Biochemist: The target is a DUF1090 domain-containing protein from Pseudomonadales.

Target sequence: MKIVVAMTLLSLVTGLAHAQESCASKEADILRQLEHAREQGNAGRIGGLETALGKVRAHCTDEVLQTERQEEIDEAREEVREREADLQEALRDGDSKKIEKRERKLAEAREALREILKD

Starting minibinder: GEEEVIETRKARLRKRALRYKAKLPAPEAQKRFEELLALLAKPNLTLEEVERLSRSIFSAHRYFRKAALAAGVDDDLI

Structure prediction before any mutation:
């Protein structure tokens, strides 16, 4: 099962990996072209490259923010799982004070996840 | 692209693993998180490898947190 899934994902990613440039590489390439255009005094090319640079920077910033948001969601979900496990331990022990405390912490973790998902 | 996603995930996972390590002083936990941090620092990790490390970091945390709670450590401290 895992082997079949890994082979499938690898096939899909192989084409993308060969075609993609990093944000640092894209920015560096535009900056090199911009330096050349400035040395030549090519105002039209300078303007076009400055526009392209701004677009690359904006796209790459958005991608990073989107990834950070996904990681924040994943972390909040893991927190809920941990609080659920804590509560199960308290239920096994039968300690009413621990149960009440851990129920409250679980409710807090669920609320935090709910709030992150709204953003 | 994919490289930015990978580096962003690695950076966030590193911060989390360091926080887990700081809260779990038991020598076995310290050793395990150092191993995971070293693996996470490797160059040229694929996204799948980063996801496996993510699962390993969270799983190690759950394991050592459970052990600490069973040993009587206050759940507010870990």
């Amino acid at each position: 099962m895992k082997i079949v899934v890994a082979m499938t994902l690898l096939s899909l990613v192989t084409g993308l990996a060969h075609a993609q440039e990093s944000c640092a590489s894209k920015e560096a390439d535009i900056l090199r072209q911009l330096e050349h255009a400035r040395e030549q005094g090519n105002a039209g090319r300078i303007g076009g490259l400055e526009t392209a640079l701004g677009k690359v920077r904006a796209h790459c910033t958005d991608e990073v923010l989107q990834t950070e948001r996904q990681e924040e969601i994943d972390e909040a979900r893991e927190e809920v799982r941990e609080r659920e496990a804590d509560l199960q331990e308290a239920l096994r022990d039968g300690d009413s004070k621990k149960i009440e405390k851990r129920e409250r912490k679980l409710a807090e973790a669920r609320e935090a996840l709910r709030e992150i998902l709204k953003d | 692209g994919e490289e930015e996603v990978i580096e962003t995930r690695k950076a966030r996972l590193r911060k989390r693993a360091l926080r887990y390590k700081a809260k779990l002083p038991a020598p076995e936990a310290q050793k395990r998180f150092e191993e995971l941090l070293a693996l996470l620092a490797k160059p040229n990790l694929t996204l799948e490898e980063v996801e496996r490390l993510s699962r390993s970091i969270f799983s190690a945390h759950r394991y050592f947190r459970k052990a600490a709670l069973a040993a009587g450590v206050d759940d507010d401290l870990i």

Structural biologist: Every structure and binding outcome here is computed rather than measured.

Biochemist: Does V5->L with L69->I make a stronger binder, a weaker one, or no difference?

Structural biologist: A weaker one, by prediction. Binder V5, in helix 1, rests against target E63, while L69, in helix 3, only grazes target D86, E89 and R102. Both replacements stay hydrophobic, so shape may matter, but the variant cannot be placed reliably enough to tell. The starting design remains the incumbent.

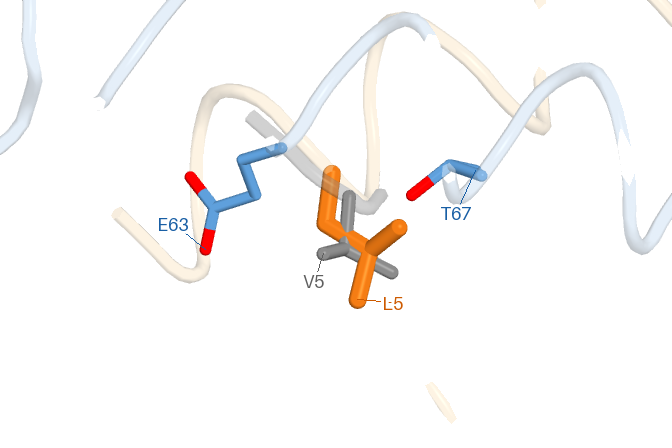
V5->L overlaid on the earlier pose near target E63 and T67, with the old side chain gray, the new one orange and target residues blue. Here and below, any dashes link polar atoms that lie close in one sampled model; only those that persist from model to model count as bonds in the text.

Biochemist: After R9->K and L69->Y, does binding go down?

Structural biologist: No, predicted binding goes up. Binder K9 keeps the arginine's salt bridge and packing with target E71 and adds contact with T67. Binder Y69 lies against target R102, which leucine hardly reached, though binder D75 loses its salt bridge to target K101. An aromatic ring can pair well with arginine, but either change could explain the gain. Both carry forward in the new incumbent.

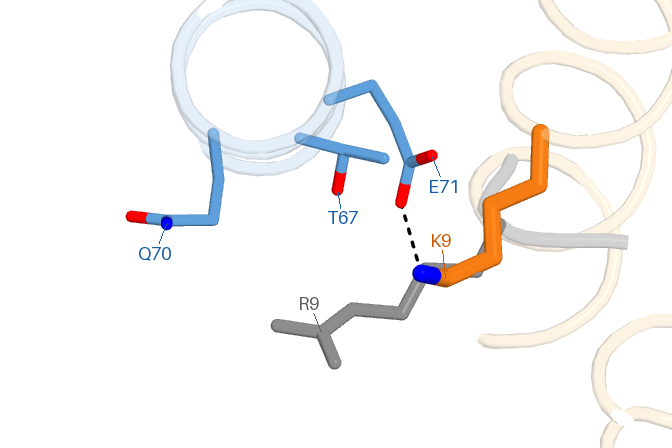
R9->K beside target T67, Q70 and E71.

Biochemist: Is F58->R with D75->W an improvement on the incumbent?

Structural biologist: No, it is predicted to be a large step backward. Binder F58 lies across target E75 and E78, and D75, in the binder's tail loop, touches target K101 and forms a salt bridge with R102. Tryptophan cannot supply that charge, and arginine replaces a rigid ring with a flexible chain. Either loss could matter, and the new pose is uncertain.

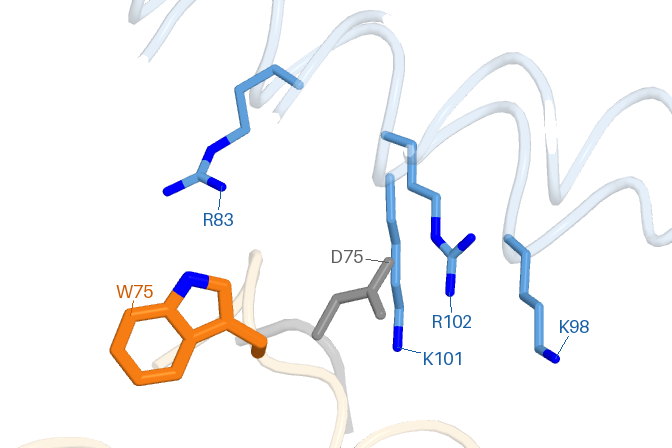
D75->W overlaid on the earlier pose near target K101 and R102.

Biochemist: Does the design with K66->L and D76->S gain or lose affinity?

Structural biologist: It loses a great deal of predicted affinity. In the incumbent, binder K66 only brushes target E89, as binder D76 does target K101 and K105. Such light contacts do not explain the drop, and no dependable pose emerges. Each change removes a charge near an opposite one, so longer-range attraction may be involved.

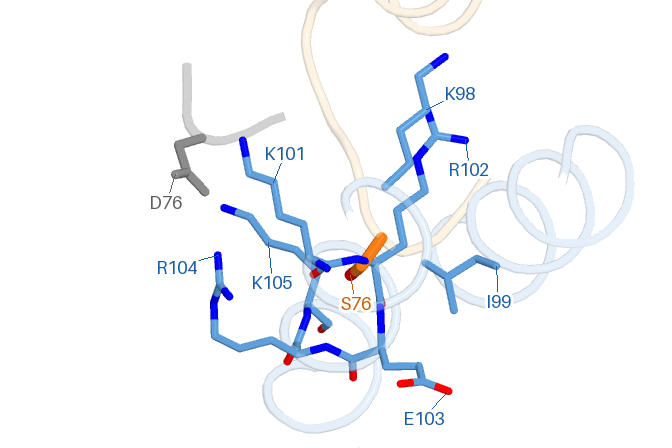
D76->S overlaid on the earlier pose near target K101, R102 and K105.

Biochemist: How would you class R19->P with I78->R: stronger, weaker or unchanged?

Structural biologist: Much weaker in the prediction. Neither binder residue has a steady target contact in the incumbent, and the variant's placement is unclear, so contacts offer no explanation. Position 19 is within helix 1, however, where proline would remove a backbone hydrogen bond and could distort the helix.

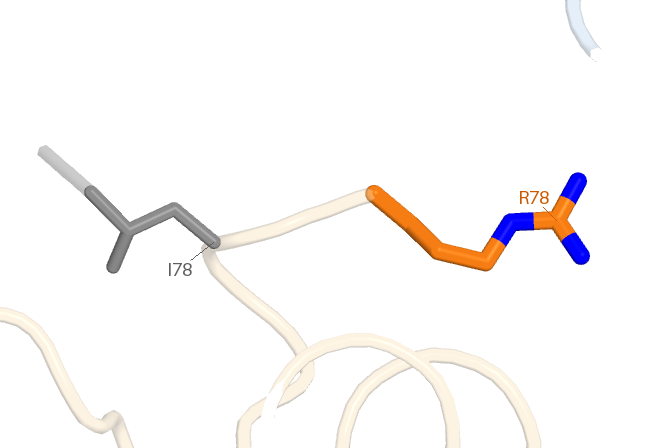
I78->R overlaid on the earlier pose, with no target residue close enough to draw.

Biochemist: Does binding fall with F58->Q and Y69->H?

Structural biologist: Yes, it is predicted to fall. The binder gives up the ring that covers target E75 and E78, and the ring that meets target R102 becomes smaller. Reduced packing is a reasonable inference, though there is no trustworthy pose to show what the replacements do.

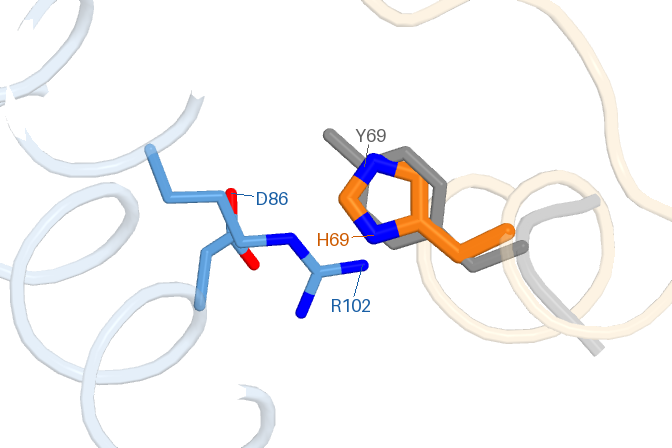
Y69->H overlaid on the earlier pose near target D86 and R102.

Biochemist: Would R12->N with K66->Y improve on the incumbent?

Structural biologist: No, the prediction is a step backward. Binder R12, in helix 1, sits against target E71 and E72 and forms a salt bridge with E75. Asparagine is shorter and neutral, while tyrosine at binder position 66 removes a positive charge near target E89. The new contacts are unresolved, and the two effects cannot be separated.

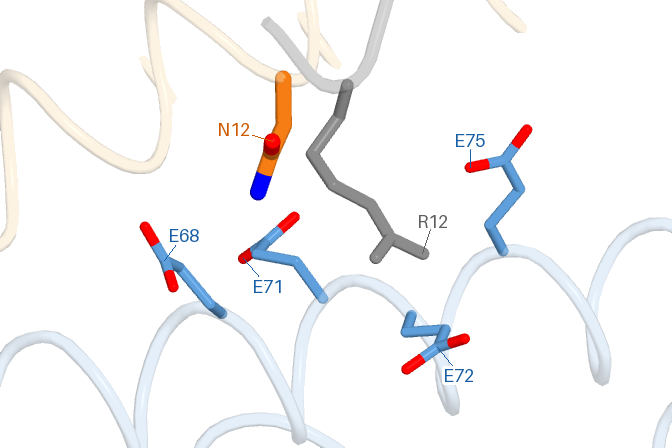
R12->N among target E68, E71, E72 and E75.

Biochemist: Tell me whether F58->R with Y69->L gains or loses affinity.

Structural biologist: It loses predicted affinity heavily. Binder position 69 returns to leucine, giving up the tyrosine that meets target R102, and position 58 again loses its ring. Arginine might seem a natural partner for target E75 and E78, yet neither design containing it there has a convincing pose. That patch may value a flat packing surface over an opposite charge.

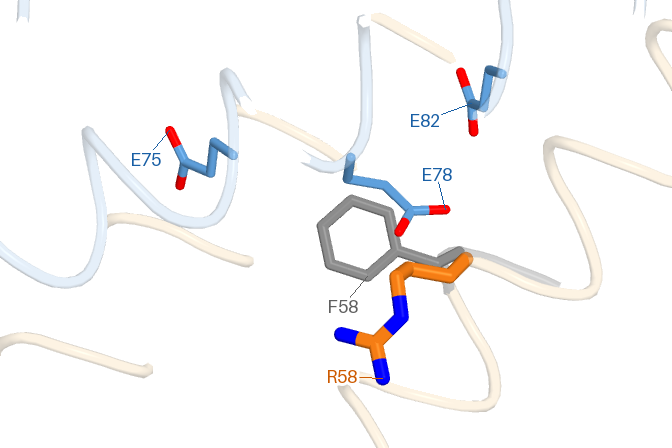
F58->R overlaid on the earlier pose near target E75, E78 and E82.

Biochemist: Is the binder stronger, weaker or the same with R16->H and Y69->D?

Structural biologist: Far weaker, as modelled. Binder R16 forms salt bridges with target E75 and E79, which a shorter, mostly neutral histidine is unlikely to maintain. Aspartate at binder position 69 could attract target R102, but it removes the ring and brings negative charge near target D86. These remain inferences, since the pose is unsettled.

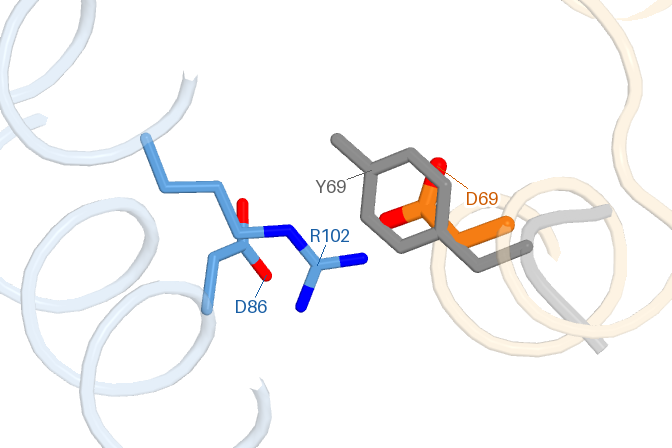
Y69->D overlaid on the earlier pose near target D86 and R102.

Biochemist: After T8->N and Y20->N, does binding drop?

Structural biologist: Yes, predicted binding drops sharply. Binder T8 nestles against target T67 and E68, while Y20 only skims target E79 and E82. The variant has no reliable placement. Asparagine is a poor helix former, so two of them may unsettle helix 1 as well as alter its packing.

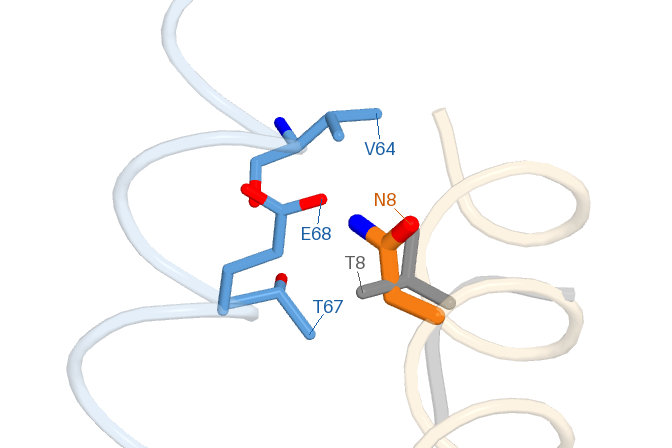
T8->N overlaid on the earlier pose near target V64, T67 and E68.

Biochemist: Is R12->I with R55->E predicted to be an improvement?

Structural biologist: Yes, a large one. Binder I12 gives up arginine's salt bridge to target E75 and fits against E68 and E71, probably along their nonpolar stems. Binder R19 now pairs with target E75, and R16 gains a salt bridge to target E71 and a hydrogen bond to its backbone. Binder T8 loses contact with target E68.

Position 12 therefore seems able to supply packing while its neighbors handle the charges. Binder position 55 has no steady target contact before or after, although an indirect contribution is possible. Both changes carry forward in the new incumbent.

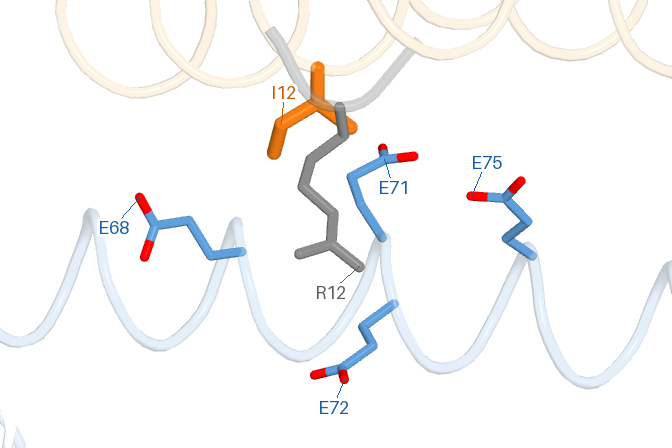
R12->I among target E68, E71, E72 and E75.

Biochemist: Is affinity gained or lost with V5->D and K9->Y?

Structural biologist: Much of the predicted affinity is lost. Binder V5 rests on target E63, where aspartate would bring like charges together, and tyrosine cannot reproduce K9's salt bridge with target E71. The binder adopts a different pose, with D5 just grazing target L12 and Y9 lacking a steady partner. Either change might dislodge helix 1.

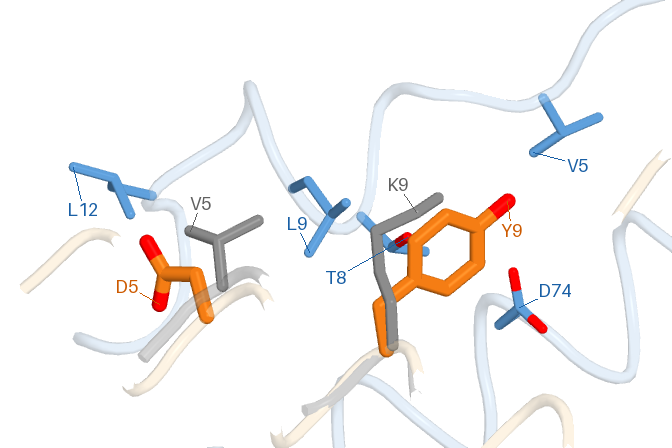
K9->Y and V5->D, with the old binder overlaid on the new pose and target L9, L12 and D74 among the residues drawn.

Biochemist: Where does G1->E with R62->M belong: stronger, weaker or unchanged?

Structural biologist: Much weaker, by prediction. In the incumbent, binder G1 makes a backbone hydrogen bond to target E63. Binder R62 lies along target E78, R81 and E82, forming a salt bridge with E78 despite the nearby positive R81. The variant sits differently, with binder M62 against target A112 and I116 and E1 making no lasting contact. Losing the bridge or adding an acid near target E63 could disfavor the original site.

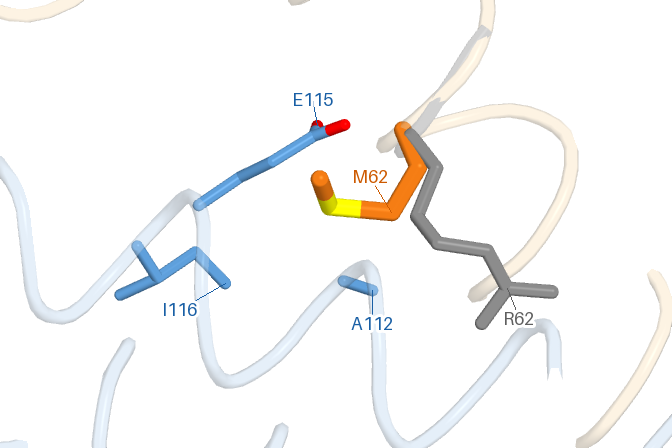
R62->M near target A112, E115 and I116, with the old binder overlaid on the new pose.

Biochemist: Does binding go down with R16->V and R65->P?

Structural biologist: Yes, steeply in the prediction. The changes remove binder R16's salt bridges to target E71 and E75, and R65's to target D86. The pose shifts, leaving V16 without a steady partner and P65 against target D119. Lost charge pairing is a plausible cause, and proline may also bend the binder's helix 3.

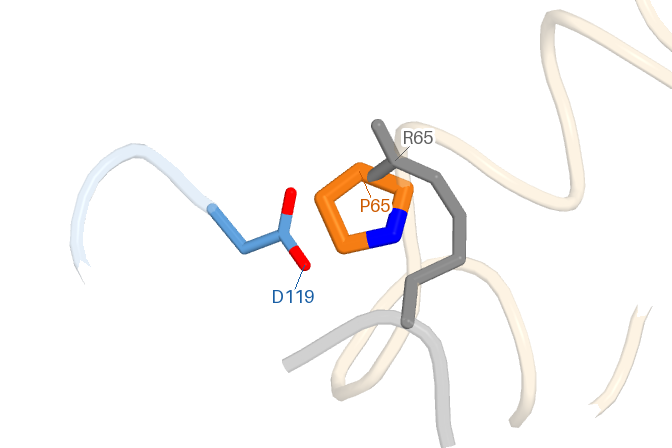
R65->P near target D119, with the old binder overlaid on the new pose.

Biochemist: Does R16->L with F58->R improve on the incumbent?

Structural biologist: No, it is a major predicted setback. Leucine suits a helix but cannot replace binder R16's polar bonds to target E71 and E75, and F58's ring over target E75 and E78 is gone too. No clear pose results. Net charge is unchanged, which suggests that the placement of charged and nonpolar groups matters.

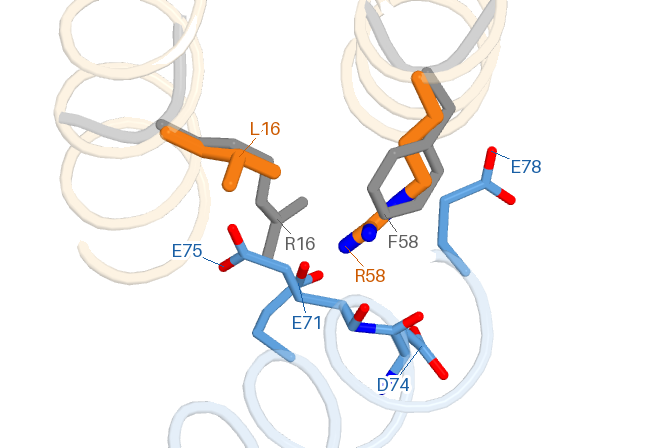
F58->R and R16->L overlaid on the earlier pose near target E71, D74, E75 and E78.

Biochemist: Does F58->N with R62->S gain or lose affinity?

Structural biologist: It is expected to lose a lot. Binder N58 does not keep phenylalanine's contacts with target E75 and E78, and S62 merely brushes target E82, without arginine's bridge to E78. Elsewhere, binder R16 and Y20 lose hydrogen bonds to target E71 and E75, respectively, and binder R65 stops packing against target E82. Shortening these helix 3 side chains appears to loosen the contacts of both helices.

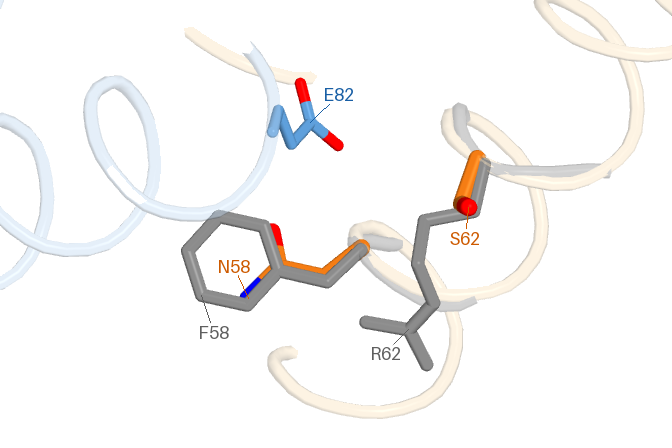
R62->S and F58->N near target E82, with the old binder overlaid on the new pose.

Biochemist: Which design is best overall?

Structural biologist: The one carrying R9->K, R12->I, R55->E and L69->Y. It is predicted to bind far better than the start, with a confidently modelled interface.

Its sequence: GEEEVIETKKAILRKRALRYKAKLPAPEAQKRFEELLALLAKPNLTLEEVERLSESIFSAHRYFRKAAYAAGVDDDLI

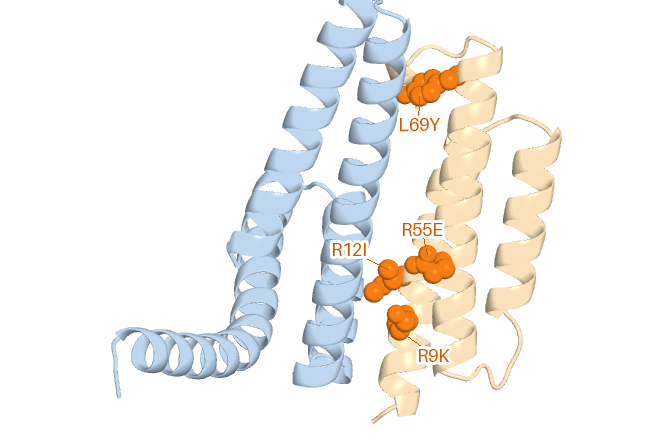
The whole final complex, with the target pale blue, the binder pale orange and side chains that differ from the start as orange spheres.

Biochemist: What does this target want from a binder?

Structural biologist: The predictions favor long, positive side chains along its acidic helical face: binder K9 at target E71, R16 at E71 and E75, R19 at E75, R62 at E78 and R65 at D86. The binder's acidic tail, D74 through D76, complements target K101, R102 and K105.

Between those charges, they favor nonpolar or aromatic packing: binder V5 on target E63, I12 on E68 and E71, and F58 on E75 and E78. Binder Y69 rests on and hydrogen-bonds to target D86 in the best design, while binder Y20 and H61 hydrogen-bond to target E75 and E82, respectively.

They disfavor helical prolines, replacing F58 with polar or charged residues, stripping the charge from binder positions 16 and 62, and neutralizing the tail's acids. Because the changes come in pairs, each preference at a single position remains an inference.